# Binding ribosomal protein S3ae, substitution by substitution

The target is the 30S ribosomal protein S3ae.

Target sequence: MAKIAIKSKVKKVKRKFPVEIVAPEFLNSKKIGSSMVTDLNKLVGKTTKLSMMYITGSVKNQNVRLTFKITEVASGLAKTQLSNYQQIPYYLGRHIKTTTNLVEDSFVVTSKDGLNVRIKPFIVTKQAASGLVKSVIRNQTKKIIAEELANKTYDQFMNEVIGGKIQVGFRNTLKAILPLKAFEFKKITLE

Starting minibinder: SDAETLDKIAQLRNIVSYVKMARRKYEASGGDKRDRREFETLMQIAKNFSIANLGSLDMFHKLLQ

Here is the predicted structure of the unmutated complex.
């Protein structure tokens, strides 16, 4: 009686396939991970989180986490979409002595390519701001962000956020209204 | 462009609505110092917006009436 033959008849080992996970094309399809999986279709929808420093190579970006969601798998590649940009909360806190200088908001805007994006700005004024003054800042911030995204694809906008160009531009725009110590994004989420 | 100017006027109208709210709050308070400062700050914000985006104080004055 061949024990090896009996085991081979009733036992099968599922094959694993290597898959390279890559960032979106606007980030030069940089390798962001790899996986060994038995079912390629189960990868779609899964996420990979990493420091923005890995993408940009700058130590100043170590306090931002990017989340990439796998959108398709083909030919040993898992392509992703940037689904979340988030600053580490304790790092944002470096700007604040008191909440009277802090303006936060949460709203959804639509990109030129029709994607709905939740924006959470984190704005620090140089001097204390009253409730009605904060309301003006919130309304103006929403307006300028909505205008910016109406004229850009999501990927174009996120590229400029990662590069810091958008934040500098908005701080300069808003300083004509009220001087700011900082303009940052607490969180940007593709919905 | 005319569309951009109309959009800036609409934005200034919204800011002036906050100026009017702050004026009413200050007047209702009987002269509270914090409400006065808020009102004066919003007045300056609306003036700065009118100059920067519309070139003068003319529209600010029209909207505040």
């Amino acid at each position: 009686m061949a024990k090896i033959a009996i085991k081979s008849k009733v036992k099968k080992v599922k094959r694993k396939f290597p898959v390279e996970i890559v960032a979106p094309e606007f980030l030069n399809s940089k390798k962001i991970g790899s996986s060994m999986v038995t079912d390629l279709n189960k990868l779609v929808g899964k996420t990979t989180k990493l420091s923005m420093m890995y993408i940009t190579g700058s130590v100043k970006n170590q306090n931002v986490r990017l989340t990439f969601k796998i959108t398709e798998v083909a030919s040993g590649l898992a392509k992703t979409q940037l689904s979340n940009y988030q600053q580490i909360p304790y790092y944002l806190g470096r700007h604040i002595k008191t909440t009277t200088n802090l303006v936060e908001d949460s709203f959804v805007v639509t990109s030129k390519d029709g994607l709905n994006v939740r924006i959470k700005p984190f704005i620090v004024t140089k001097q204390a701001a009253s409730g009605l003054v904060k309301s003006v800042i919130r309304n103006q911030t929403k307006k300028i962000i909505a205008e910016e995204l109406a004229n850009k694809t999501y990927d174009q906008f996120m590229n400029e956020v990662i590069g810091g160009k958008i934040q500098v531009g908005f701080r300069n725009t808003l300083k004509a209204i009220l001087p700011l110590k900082a303009f940052e994004f607490k969180k940007i989420t593709l919905e | 462009s005319d569309a951009e100017t109309l959009d800036k006027i609409a934005q200034l109208r919204n800011i002036v609505s906050y100026v009017k709210m702050a004026r009413r709050k200050y007047e209702a308070s009987g002269g509270d110092k914090r409400d006065r400062r808020e009102f004066e700050t919003l007045m300056q914000i609306a003036k700065n917006f009118s100059i920067a985006n519309l070139g003068s104080l003319d529209m600010f004055h029209k909207l505040l009436q």

All structures here are computed, and every statement about binding rests on a predicted interface score rather than a measurement.

## 1. Y18->S

With Y18->S, the binder is about level with the starting design in the prediction. On binder helix 1, Y18 lies against target L132, S135 and V136 and hydrogen-bonds to N139, whereas serine only grazes L132 and V136. New contacts may compensate: binder Q11 hydrogen-bonds to target E147, binder M21 meets L132, and binder N48 meets I177. The starting sequence remains the working design.

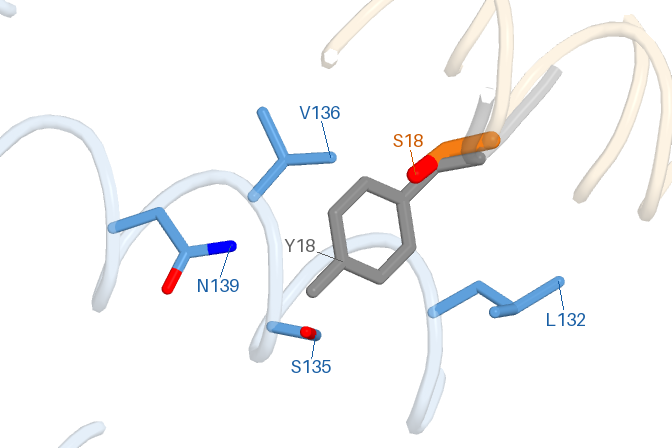
Y18->S beside target L132, S135, V136 and N139, with the old side chain gray, the new one orange and target residues blue. Only one of the repeated predictions is pictured each time, with dashes for its possible hydrogen bonds; the description keeps to bonds found in a majority of the models.

## 2. T5->I

T5->I gives a better predicted binder and enters the working design. Neither side chain at this helix 1 position keeps a contact with the target, so the interface offers no direct explanation.

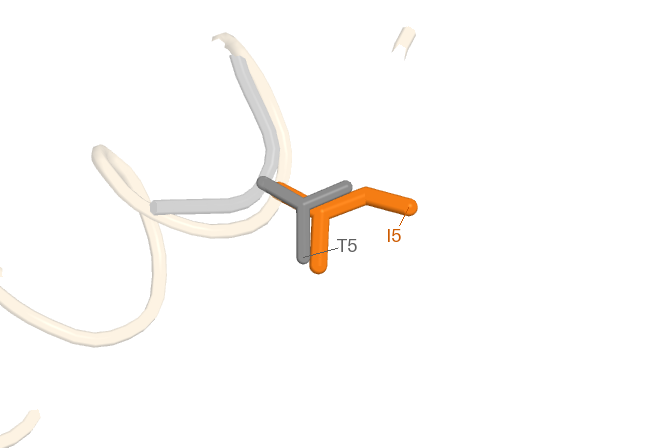
T5->I, with no target residue near enough to draw.

## 3. L64->N

L64->N is predicted to be harmful and is dropped. Position 64, on binder helix 3, engages the target with neither residue. Asparagine is polar and suits helices less than leucine, so the cost may lie within the binder's own fold.

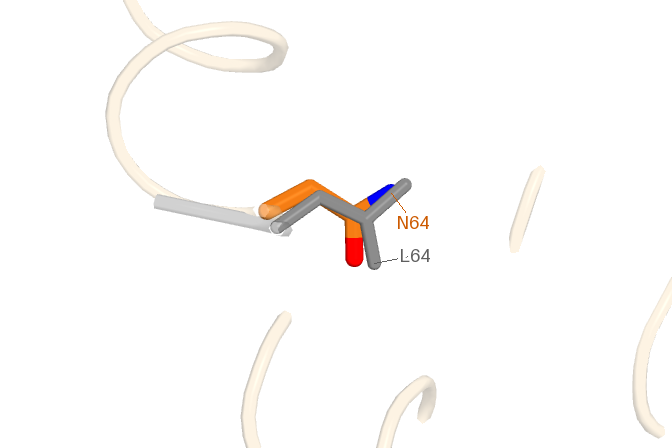
L64->N, with no target residue in drawing range.

## 4. Q11->N/I15->L

Q11->N/I15->L comes out far behind in the prediction and is discarded. In the working design, binder Q11 hydrogen-bonds to target Q140 and rests against K143, while I15, a helical turn along, covers V136 and Q140. The variant cannot be placed reliably on the target. Asparagine shortens the amide's reach and leucine moves the side chain's branch point, but either or both could be responsible.

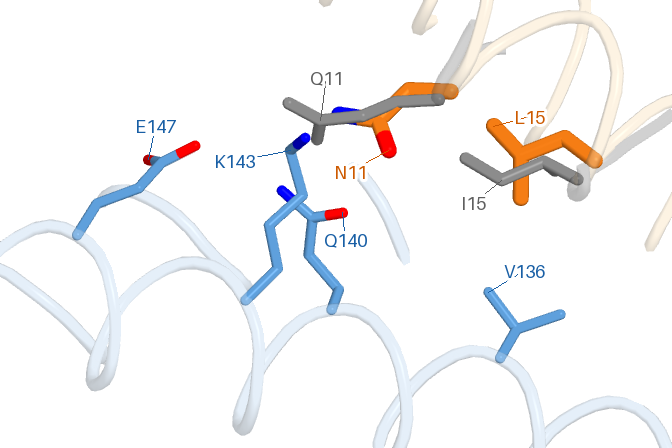
Q11->N/I15->L with target V136, Q140, K143 and E147.

## 5. Q11->H/N14->K

The pair Q11->H/N14->K is far inferior by the score, and the working design stands. Histidine still touches target Q140 and K143 but lacks glutamine's hydrogen bond to Q140. At binder position 14, asparagine and lysine alike only brush target N139. The missing bond is a plausible cause, although this step cannot separate the substitutions.

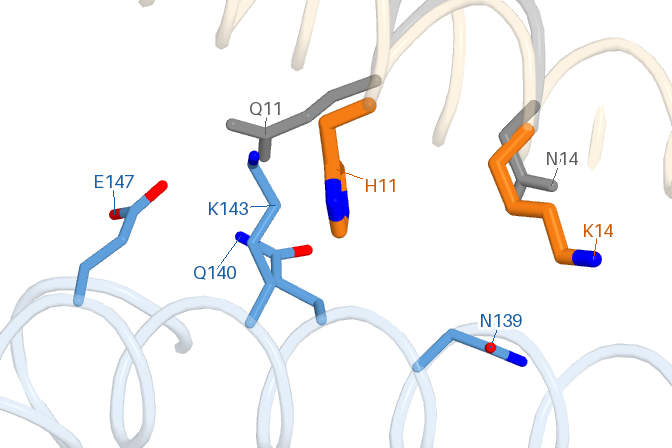
Q11->H/N14->K with target N139, Q140, K143 and E147.

## 6. K62->I

K62->I makes a poorer predicted binder and is not kept. This helix 3 position has no lasting target contact before or after, leaving the decline unexplained by the interface.

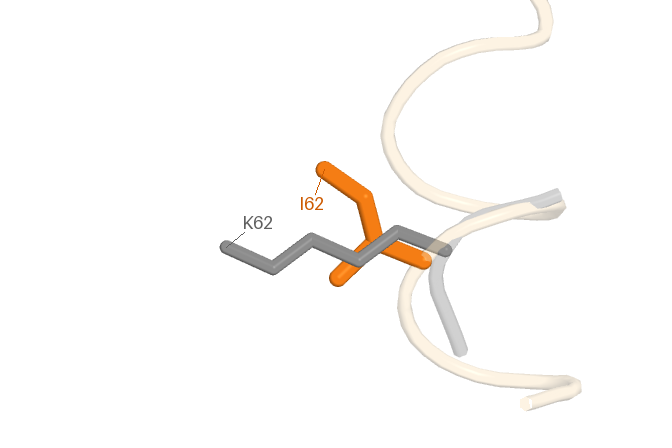
K62->I, with no target residue close enough to show.

## 7. Y18->F

Y18->F is predicted to weaken binding, so tyrosine stays. Phenylalanine preserves the ring's contacts with target L132, S135 and V136, but has no hydroxyl to bond with N139. Binder N48 gains a hydrogen bond to the backbone of target I177, yet the design still falls behind. The hydroxyl appears useful on this ring, though step 1 suggests that the N139 bond is not always needed.

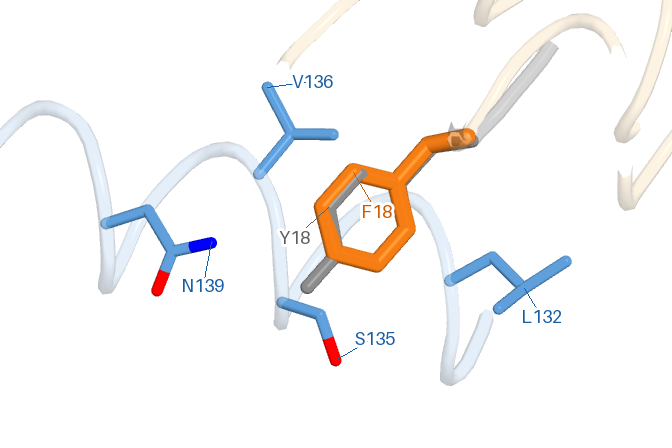
Y18->F against target L132, S135, V136 and N139.

## 8. D35->L/K62->I

D35->L/K62->I comes out behind in the prediction and is set aside. Neither position 35, on binder helix 2, nor position 62 holds a target contact with either residue. The bond from binder N48 to the target I177 backbone appears again. Since K62->I was unfavorable alone, the result says little about D35->L.

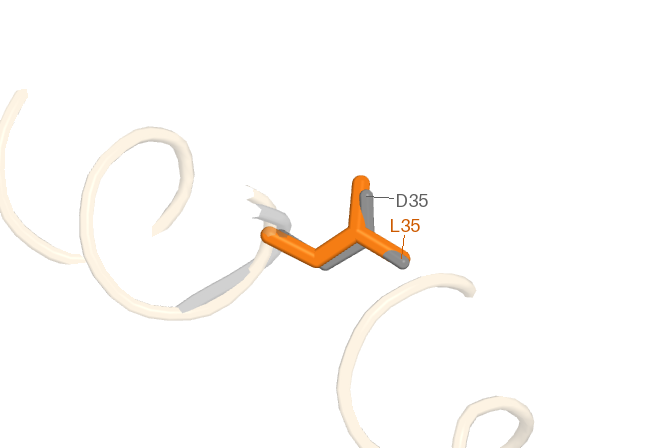
D35->L, with no target residue near enough to appear.

## 9. Q11->H

On its own, Q11->H is a much poorer predicted binder and is rejected. Histidine stays against target K143 and hydrogen-bonds to E147 instead of Q140. Three other contacts disappear: binder D7's salt bridge with K143, Y18's contact with L132, and I45's with L178.

This substitution is thus enough for a large predicted loss without N14->K. Both histidine variants lack the Q140 bond, suggesting that glutamine's flexible amide helps seat the binder in a way the rigid ring cannot.

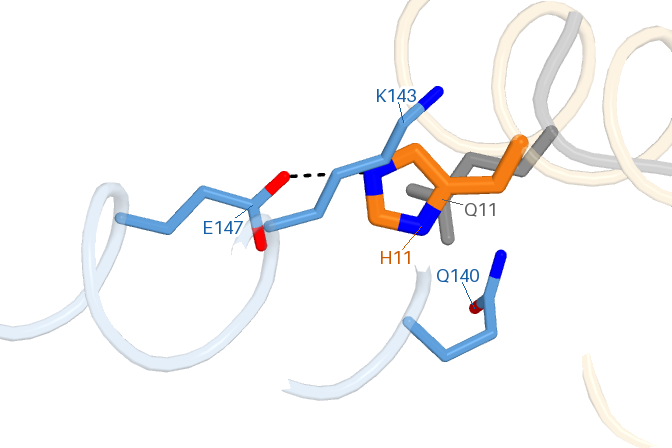
Q11->H with target Q140, K143 and E147.

## 10. N48->D

N48->D is predicted to be very harmful, and asparagine is retained. N48, on binder helix 2, lies against target I177, while the aspartate variant has no dependable docked position. Although similar in size, aspartate is charged and cannot donate a side-chain hydrogen bond. It probably fits poorly beside a nonpolar residue whose backbone the amide can engage, as in steps 7 and 8.

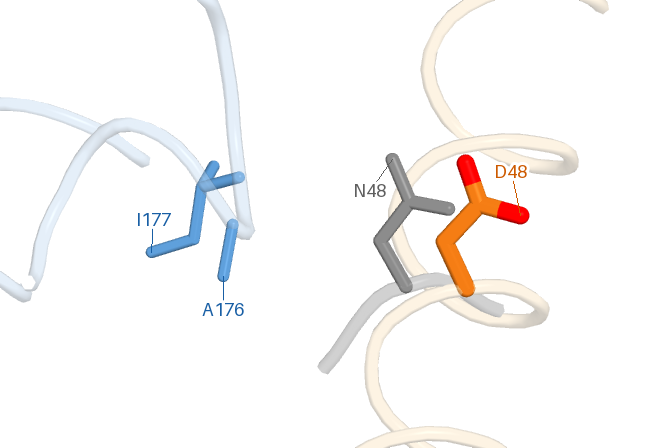
N48->D near target A176 and I177.

## 11. Y18->S

Y18->S, now in the design carrying I5, is inferior by the score and is not adopted. Serine again gives up the hydrogen bond to target N139 and the contact with S135, and hardly reaches L132 and V136. This time the extra contacts of step 1 are not gained. Losing the ring may be tolerable only when other residues make up for it.

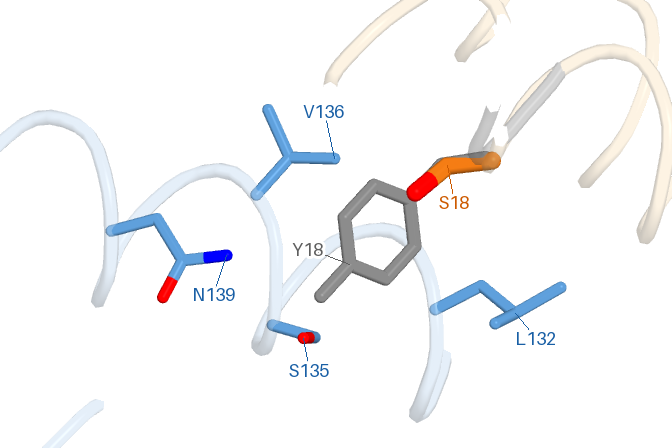
Y18->S with target L132, S135, V136 and N139.

## 12. I15->R

I15->R is predicted to weaken binding greatly and goes no further. Binder I15 fits against target V136 and Q140; with arginine, no trustworthy arrangement of the complex emerges. A long, charged side chain is probably a poor match for a site that suits a compact hydrocarbon.

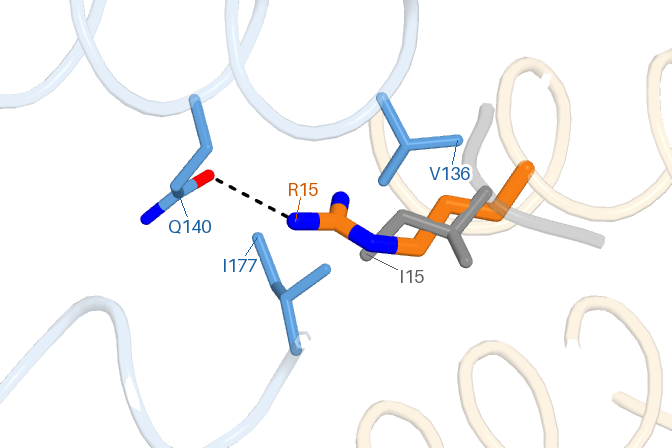
I15->R among target V136, Q140 and I177.

## 13. I15->T/I45->M

I15->T/I45->M falls far behind in the prediction, and both isoleucines remain. The smaller, polar threonine scarcely meets target V136 and Q140. On binder helix 2, I45 contacts target I177 and L178, whereas methionine keeps L178 but exchanges I177 for V133 and V136. Binder Q11 also loses its bond to Q140. Looser packing at position 15 would fit the earlier results, but methionine's share is unknown.

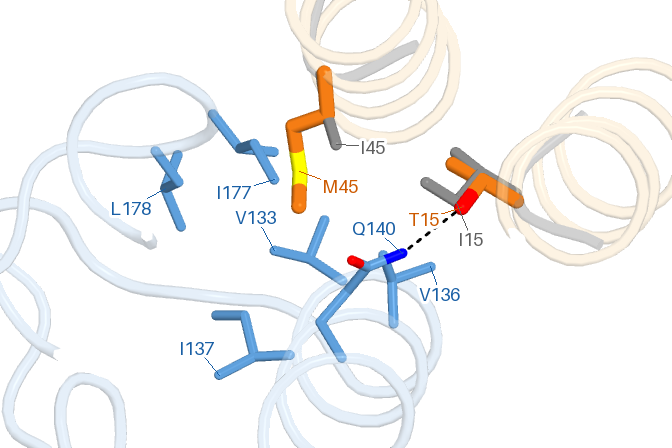
I15->T/I45->M with target V133, V136, I137, Q140, I177 and L178.

## 14. R34->H/T41->M

R34->H/T41->M is superior by the score, and both substitutions join the working design. Position 34, on binder helix 2, has no steady target partner with either residue. Further along that helix, methionine contacts target V133 as threonine did, and its longer, nonpolar chain may suit the valine better. Binder N48 also gains the hydrogen bond to the I177 backbone. Neither substitution is tested alone, so neither can claim the gain.

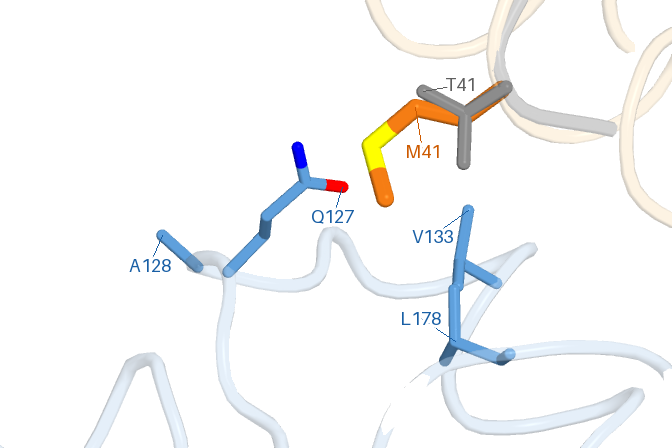
T41->M near target Q127, A128, V133 and L178.

## 15. L42->A

L42->A gives a far poorer predicted binder and is abandoned. From binder helix 2, L42 spans target L132, V133 and V136, and the alanine variant yields no convincing model of the complex. A lone methyl group presumably leaves this hydrophobic patch unfilled.

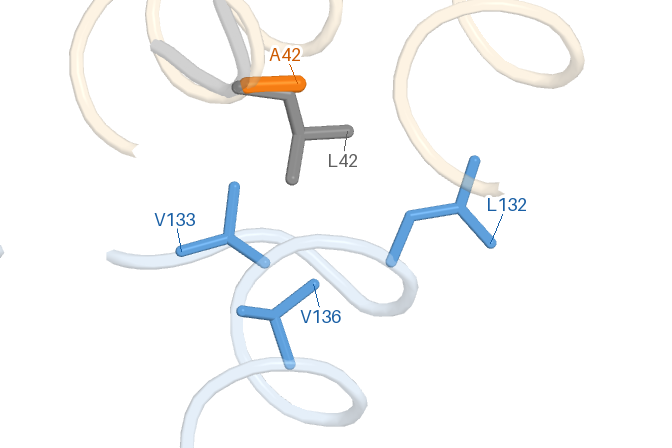
L42->A laid onto the earlier design's pose, with target L132, V133 and V136.

## 16. A22->G

A22->G is predicted to be helpful and is carried forward. At this helix 1 position, alanine and glycine both make only marginal contact with target L132, and binder L42 loses its contact with V136. These changes do not explain the gain, and glycine usually destabilizes helices, so it is no general recipe.

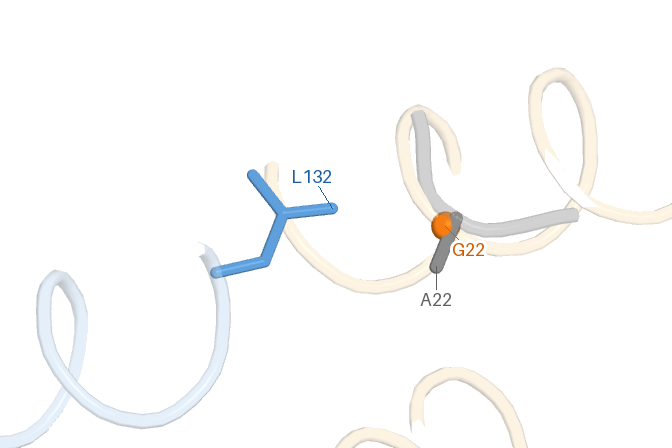
A22->G beside target L132.

## The resulting design

The best design carries T5->I/A22->G/R34->H/T41->M. It is a far better predicted binder than the start, and its interface is modelled with confidence.

Final sequence: SDAEILDKIAQLRNIVSYVKMGRRKYEASGGDKHDRREFEMLMQIAKNFSIANLGSLDMFHKLLQ

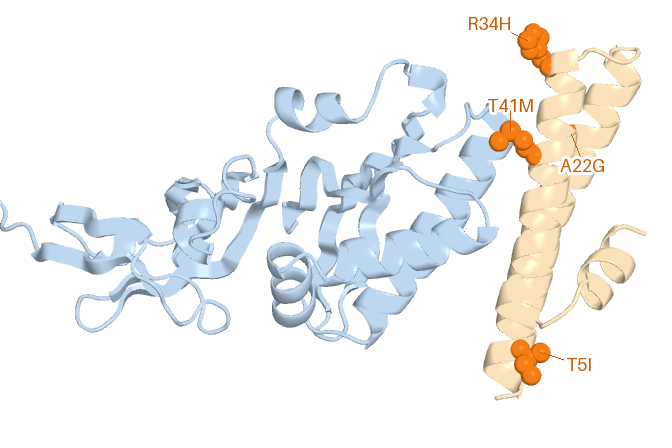
The final complex, with the target pale blue, the binder pale orange and side chains that differ from the start as orange spheres.

## What this target wants

The predictions favor hydrophobic coverage of target L132, V133, V136, I177 and L178. Binder L42 covers L132 and V133, I15 meets V136, M41 meets V133, and I45 and the untested F49 lie against I177, with I45 also reaching L178. Leucine at 42 and isoleucine at 15 look especially worth keeping, although only arginine is tried alone at 15.

Around this patch, the predictions favor precisely placed polar groups: glutamine at binder position 11 for target Q140, a neutral amide at 48 for the I177 backbone, and tyrosine at 18, whose ring covers L132, S135 and V136 while its hydroxyl reaches N139. Three further binder residues are never varied: D7 forms a salt bridge with target K143 despite the nearby like charge of E147, R37 bonds to the A128 backbone, and E38 bonds to S130 and the L132 backbone.

The predictions disfavor arginine at binder position 15, aspartate at 48, alanine at 42 and histidine at 11, and more mildly the loss of tyrosine at 18. They also favor keeping K62 and L64, even though neither holds a contact with the target.